The starting design is a 63-residue minibinder that lies against an SH3 domain-containing protein from an Acidobacteriota bacterium, making most of its contacts through its strands. Every structure here is a model, and every verdict on binding is a prediction drawn from the modeled interface, not a measurement.

Target: MKHVVLALLAFAALACSQEQPAVTGTVDTREPIRVSYVGAPELPVHAKADDQSEVIATYQNGEAMSVLSEKGDWVEVRSGDGSGWAHKTDLTTAEAKRSAEENPEPKFRIMPLPVSAPGAHGEVYIEADVNTDGDVTATRLISNSTGSTALAAQNENALKSAKFYPIIVRNERRAFKYYHRVSY

Starting binder: QSQELLATVDVPAVLPDGKTVTSKAAIFYDKEEDFYIADYINIPEGIREISKERAEALLKQAQ

Computed backbone of the complex, before any changes:
């Protein structure tokens, strides 16, 4: 299998020093209707707008895609020297991509201690402040439908015993709020 | 839809054999994120964010 080499953009003297004869002349040249981004972990591109059709290429989270057309839950994207079909729900907007990059999902490094309450029913809902080191520095009870103030307090204490991985956005640690929900 | 296609313009491209051909770039404006995108249609991975000034220069070629 031969490597495909990207042709250089723009008419610039500095861009002309690296050539490979692998660029095809059969690129689908349709005018795109928009640019979208891979929002799923991977984007399978199918030969047809059909889950049973062959996967002809796979793209990774964050890659930009030229959308050529739409058909129901499918979009047609430029791929290789032609086009293929991907699920619309596996693509996202520039706004959503930037928002997700600005707000990574919190992850526990040390899980909260379990709070067992056999026979209880309802929910405890807690807001936590988490500092730049991943420490829980404060908790606030948002709601408690269990009827037990002790159960809510036990859940707040359990959450205070936990530790998060630091959240890093653009190479800086960020304090954040975590919303903890326990159902009985 | 957050993106508006402003124009598709002719741009020069240099093929691997050194030959210059006319290619196309589709110029988009994303109104929600307030930035411009060029899709260089016949170049793999040819999608890139461009400055407002470069977008305006390319659009003048089309008009």
């Amino acid at each position: 299998m031969k490597h495909v080499v990207l042709a250089l953009l723009a008419f610039a003297a500095l861009a002309c020093s690296q050539e490979q004869p692998a660029v095809t002349g059969t690129v689908d040249t349709r005018e795109p209707i928009r640019v979208s981004y891979v929002g799923a972990p991977e984007l399978p591109v199918h030969a047809k707008a059909d889950d049973q059709s062959e996967v002809i290429a796979t793209y990774q989270n964050g890659e930009a895609m030229s959308v050529l057309s739409e058909k129901g839950d499918w979009v047609e994207v430029r791929s290789g020297d032609g086009s293929g079909w991907a699920h619309k729900t596996d693509l996202t907007t520039a706004e959503a991509k930037r928002s997700a990059e600005e707000n990574p999902e919190p992850k526990f490094r040390i899980m909260p201690l379990p709070v067992s309450a056999p026979g209880a029913h309802g929910e405890v809902y807690i807001e936590a402040d988490v500092n730049t080191d991943g420490d829980v520095t404060a908790t606030r009870l948002i709601s408690n439908s269990t009827g037990s103030t002790a159960l809510a307090a036990q859940n707040e204490n359990a959450l205070k015993s936990a530790k998060f991985y630091p959240i890093i956005v653009r190479n800086e640690r960020r304090a954040f709020k975590y919303y903890h929900r326990v159902s009985y | 839809q957050s993106q508006e296609l402003l124009a598709t313009v002719d741009v020069p491209a240099v093929l691997p054999d050194g030959k210059t051909v006319t290619s196309k770039a589709a110029i988009f404006y994303d109104k929600e994120e307030d930035f411009y995108i060029a899709d260089y249609i016949n170049i793999p991975e040819g999608i890139r964010e461009i400055s407002k000034e470069r977008a305006e220069a390319l659009l003048k070629q089309a008009q």

At the center, binder F28 rests across target P32, I33, R34 and V35. Binder Q3, I37 and I47 also touch V35, while binder D39 makes a hydrogen bond to target S66 and a salt bridge to R78. At one edge, a binder loop carrying E32 and E33 meets a target helix bearing A94, E95 and R98. Each mutant is compared with its parent, the best design up to that point.

## Alanine at 33

What does E33→A do in the binder's loop? It is predicted to improve binding.

The glutamate forms a salt bridge with target R98, but also sits near the like charge of target E95. Alanine keeps contact with A94 and E95, and its backbone now hydrogen-bonds to R98. The binder resettles, and its I43 loses touch with target L6. Relief from repulsion, together with the new hydrogen bond, probably outweighs the lost salt bridge. This mutant becomes the parent.

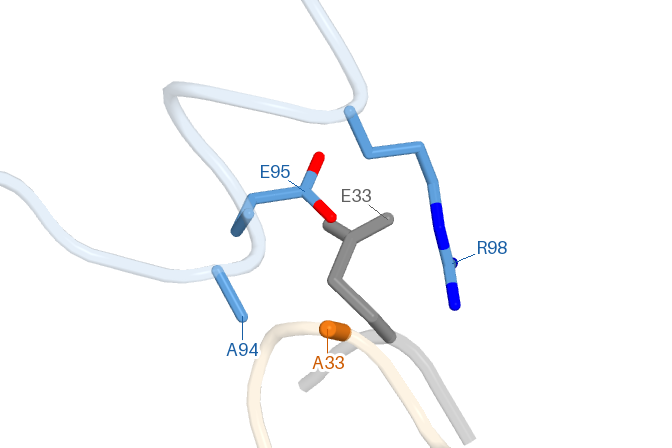
E33→A beside target A94, E95 and R98, with the old side chain in gray, the new one in orange and target residues in blue. Dashes in these pictures mark polar contacts in a single prediction; the description keeps to bonds found in a majority of the models.

## Tryptophan at 3

How does the first strand take Q3→W? The mutation is predicted to be strongly deleterious.

Glutamine lies against target V35 and hydrogen-bonds to its backbone. With tryptophan, the model finds no reliable placement for the binder, so there are no new contacts to read. A bulky, rigid ring probably cannot reproduce the slender amide's bond in the same space.

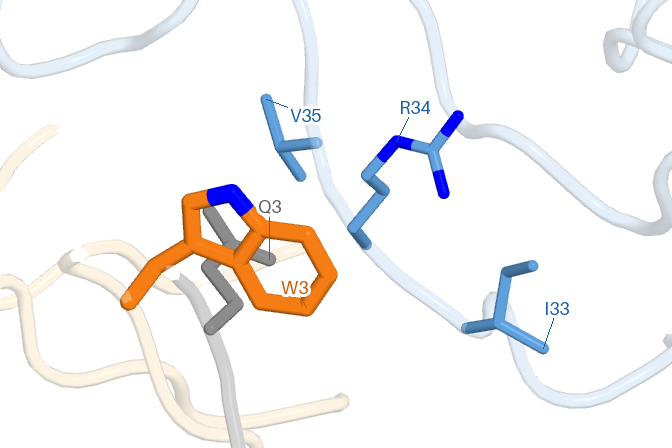
Q3→W with target I33, R34 and V35.

## Lysine at 5

And L5→K, on the same strand? This one is predicted to impair binding.

Leucine rests against target E31. Lysine makes a salt bridge with E31 and a hydrogen bond to the backbone of P32, and as the binder moves, its T8 and I41 also settle against E31. These gains do not explain the result. Exposed salt bridges often earn little, because both charges must shed water, and leucine's nonpolar contact may be worth more. Leucine stays.

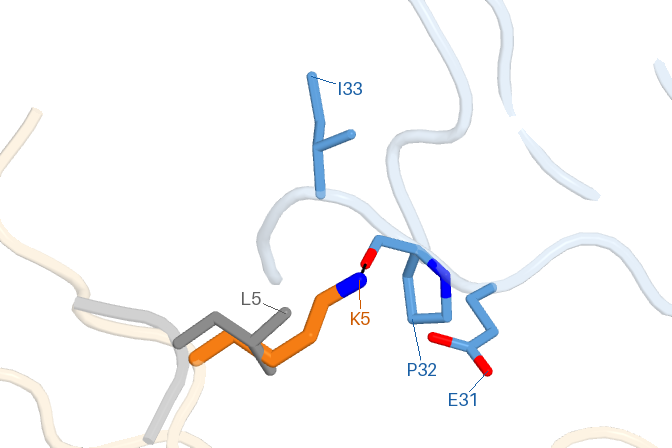
L5→K with target E31, P32 and I33.

## Methionine at 28

Can the second strand accommodate F28→M? The swap is predicted to be very harmful.

Phenylalanine spans target P32 through V35, whereas the methionine mutant has no dependable modeled arrangement. Methionine is hydrophobic too, but its flexible chain may be a poor substitute for a broad, flat ring.

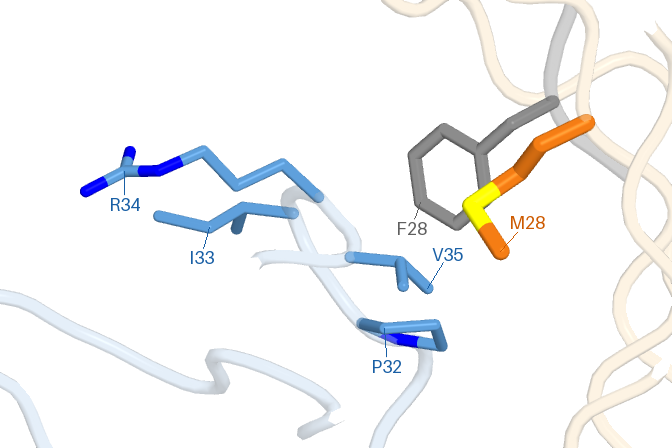
F28→M with target P32, I33, R34 and V35.

## Tyrosine at 28

What about F28→Y, which keeps the ring? It is predicted to impair binding severely.

Again the model cannot place the binder with confidence. Tyrosine adds only a hydroxyl, which suggests that the site over target P32 through V35 has either no room or no partner for that polar group.

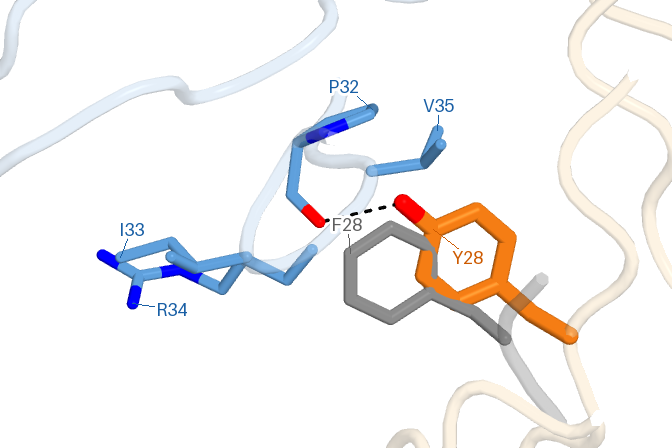
F28→Y with target P32, I33, R34 and V35.

## Tryptophan at 33

How does A33→W compare with the parent? A large side chain here is predicted to be highly deleterious.

Tryptophan still touches target E95 and reaches P166, but alanine's contact with A94 and backbone bond to R98 are gone. The binder is displaced, and its Q3 no longer lies snugly against target V35. Since alanine outperforms both glutamate and tryptophan, a small, uncharged residue seems to suit this helix best.

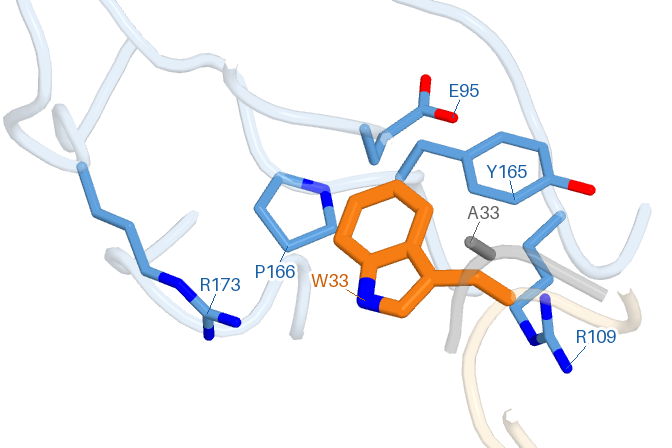
A33→W with target E95, R109, Y165, P166 and R173, the old binder overlaid on the new pose.

## Histidine at 28

What follows from F28→H? Histidine is predicted to be very harmful.

The smaller, more polar ring keeps target P32 and R34 but loses I33 and V35. The binder repositions, and its Q3 picks up R34. Taken together, the substitutions at 28 suggest that the site needs both phenylalanine's shape and its nonpolar character, so phenylalanine stays.

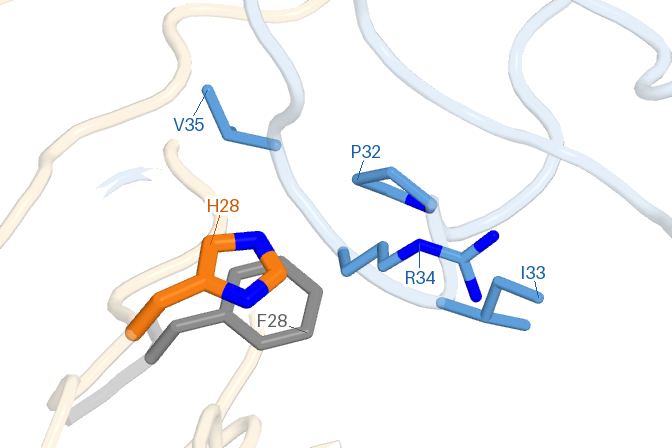
F28→H with target P32, I33, R34 and V35.

## Alanine at 11

Does V11→A, in the first strand, make a difference? It is predicted to be beneficial.

Neither residue holds a consistent contact with the target, so the gain has no direct explanation. The binder does sit differently, and the smaller side chain may act through the fold. The parent now carries E33→A/V11→A.

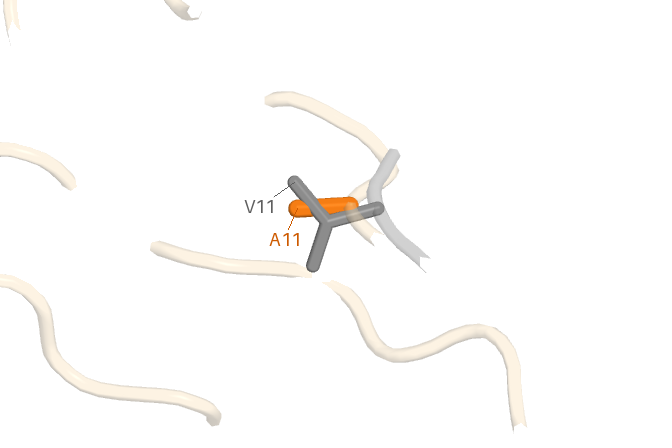
V11→A, the old binder overlaid on the new pose, with no target residue near enough to draw.

## Isoleucine at 20

What happens with T20→I in the second strand? The mutation is predicted to be neutral.

Both side chains are β-branched, a shape that suits strands, and neither reliably touches the target. The added hydrophobic surface appears to go unused, and the parent keeps threonine.

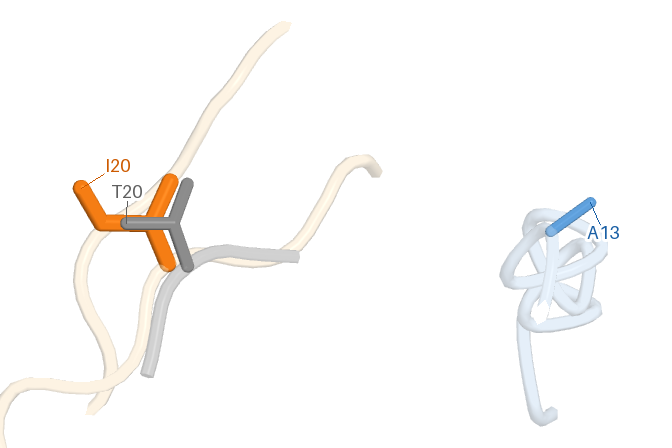
T20→I with target A13.

## Arginine at 19

Does K19→R, next door, matter? It is predicted to leave binding about the same.

The positive charge is preserved, and although the binder's placement changes, neither residue finds a lasting partner on the target. Lysine is retained.

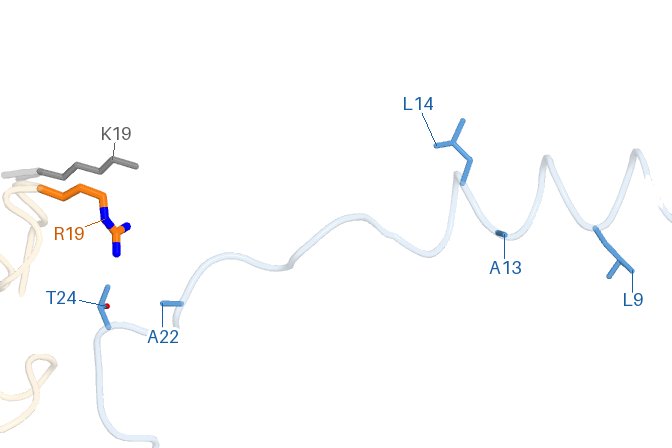
K19→R with target L9, A13, L14, A22 and T24.

## Phenylalanine at 40

How does Y40→F fare in the third strand? Removing the hydroxyl is predicted to be harmless, though no help.

The binder moves, but neither ring engages the target consistently. The same hydroxyl that matters so much at 28 seems unimportant away from the interface. The parent is unchanged.

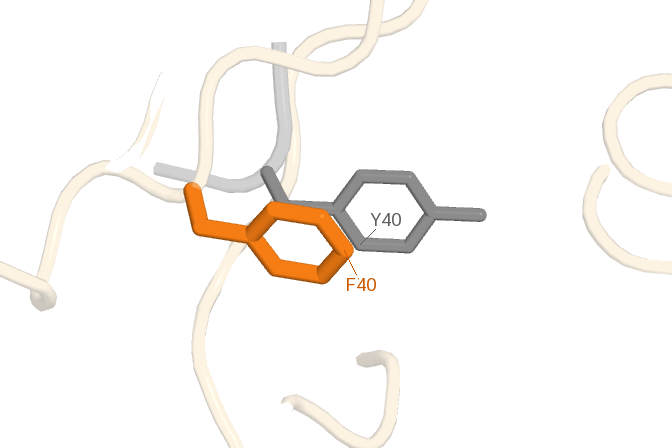
Y40→F, with no target residue near enough to draw.

## Glutamate at 44

What comes of P44→E in a binder loop? The predicted effect is neutral.

Glutamate adds charge and frees the backbone from proline's ring, but like proline it makes no persistent target contact. The mutation is not carried forward.

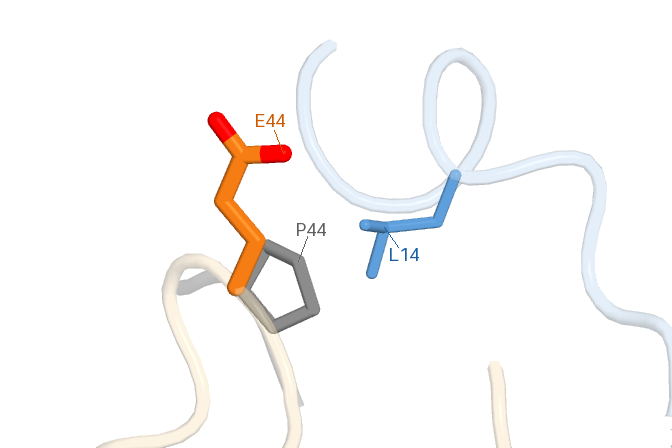
P44→E with target L14, the old binder overlaid on the new pose.

## Serine at 44

And P44→S? Serine is predicted neither to improve nor to impair binding.

It touches target A22, where proline has no regular partner. That contact lies outside the main site and apparently adds little, so proline remains.

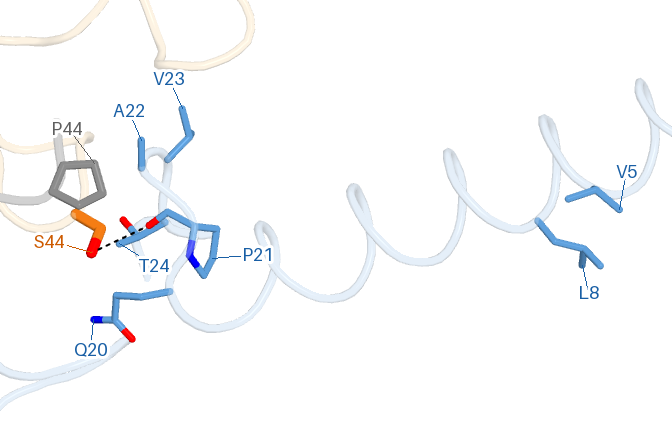
P44→S with target residues including Q20, P21, A22 and V23.

## Histidine at 19

What does K19→H bring? It is predicted to be harmless, with no gain.

The binder adjusts its position, yet histidine stays as uninvolved with the target as lysine. Because histidine is mostly uncharged at neutral pH, a positive charge seems unnecessary here. The parent stands.

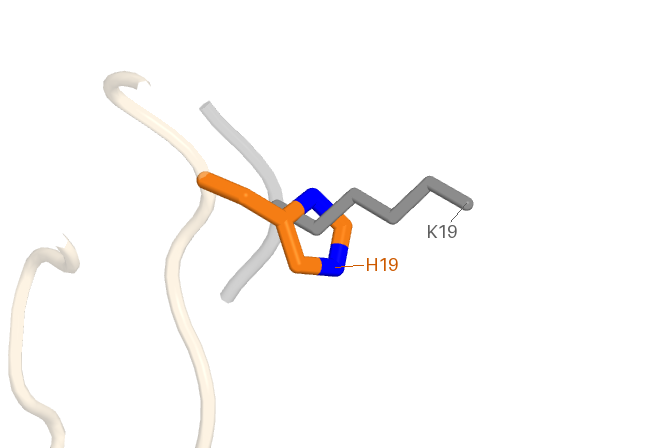
K19→H, the old binder overlaid on the new pose, with no target residue near enough to draw.

## Isoleucine at 21

Does V21→I change the picture? The extra carbon is predicted to be neutral.

Both residues are at home in the second strand, and neither keeps hold of the target, which probably explains the indifference. Valine is kept.

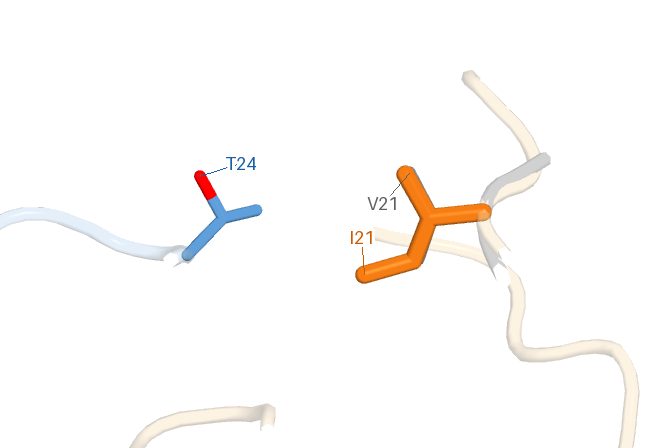
V21→I with target T24, the old binder overlaid on the new pose.

## Valine at 41

What about the reverse swap in a loop, I41→V? Predicted binding stays roughly level.

Isoleucine reaches target T29, P32 and R78, while the shorter valine keeps only T29. Binder D39 gains a contact with target V35, which may compensate, or the lost contacts may simply be minor. The mutation is not adopted.

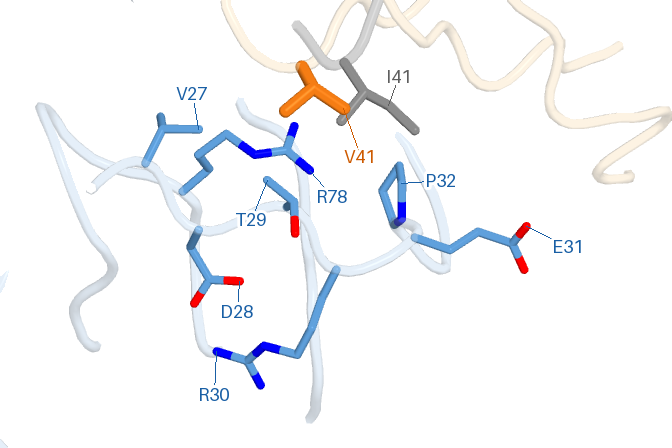
I41→V with target residues including T29, P32 and R78.

## The design and its target

The best design is E33→A/V11→A. It has a confidently modeled interface and is predicted to bind far better than the starting design.

Final binder: QSQELLATVDAPAVLPDGKTVTSKAAIFYDKEADFYIADYINIPEGIREISKERAEALLKQAQ

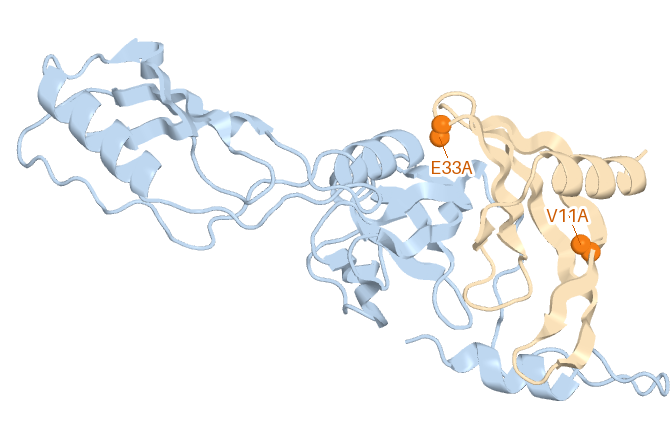
The final complex, with the target in pale blue, the binder in pale orange and the side chains that differ from the start as orange spheres.

The predictions favor a binder that covers target P32 through V35 closely. That means phenylalanine at binder position 28, glutamine at 3 to bond with the V35 backbone, and leucine over lysine at 5, beside target E31. The model also has binder I37 and I47 against V35, F35 against A94, and D39 paired with S66 and R78, though these positions are untested.

Facing the target helix, the predictions favor a small, uncharged residue at binder position 33, whose backbone can bond to R98. They also prefer alanine to valine at 11, for reasons the contacts do not reveal. Binder positions 19, 20, 21, 40, 41 and 44 tolerate the substitutions tried without benefiting from them. The choices to avoid are tryptophan at 3 or 33, a negative charge at 33 next to target E95, and even close relatives of phenylalanine at 28.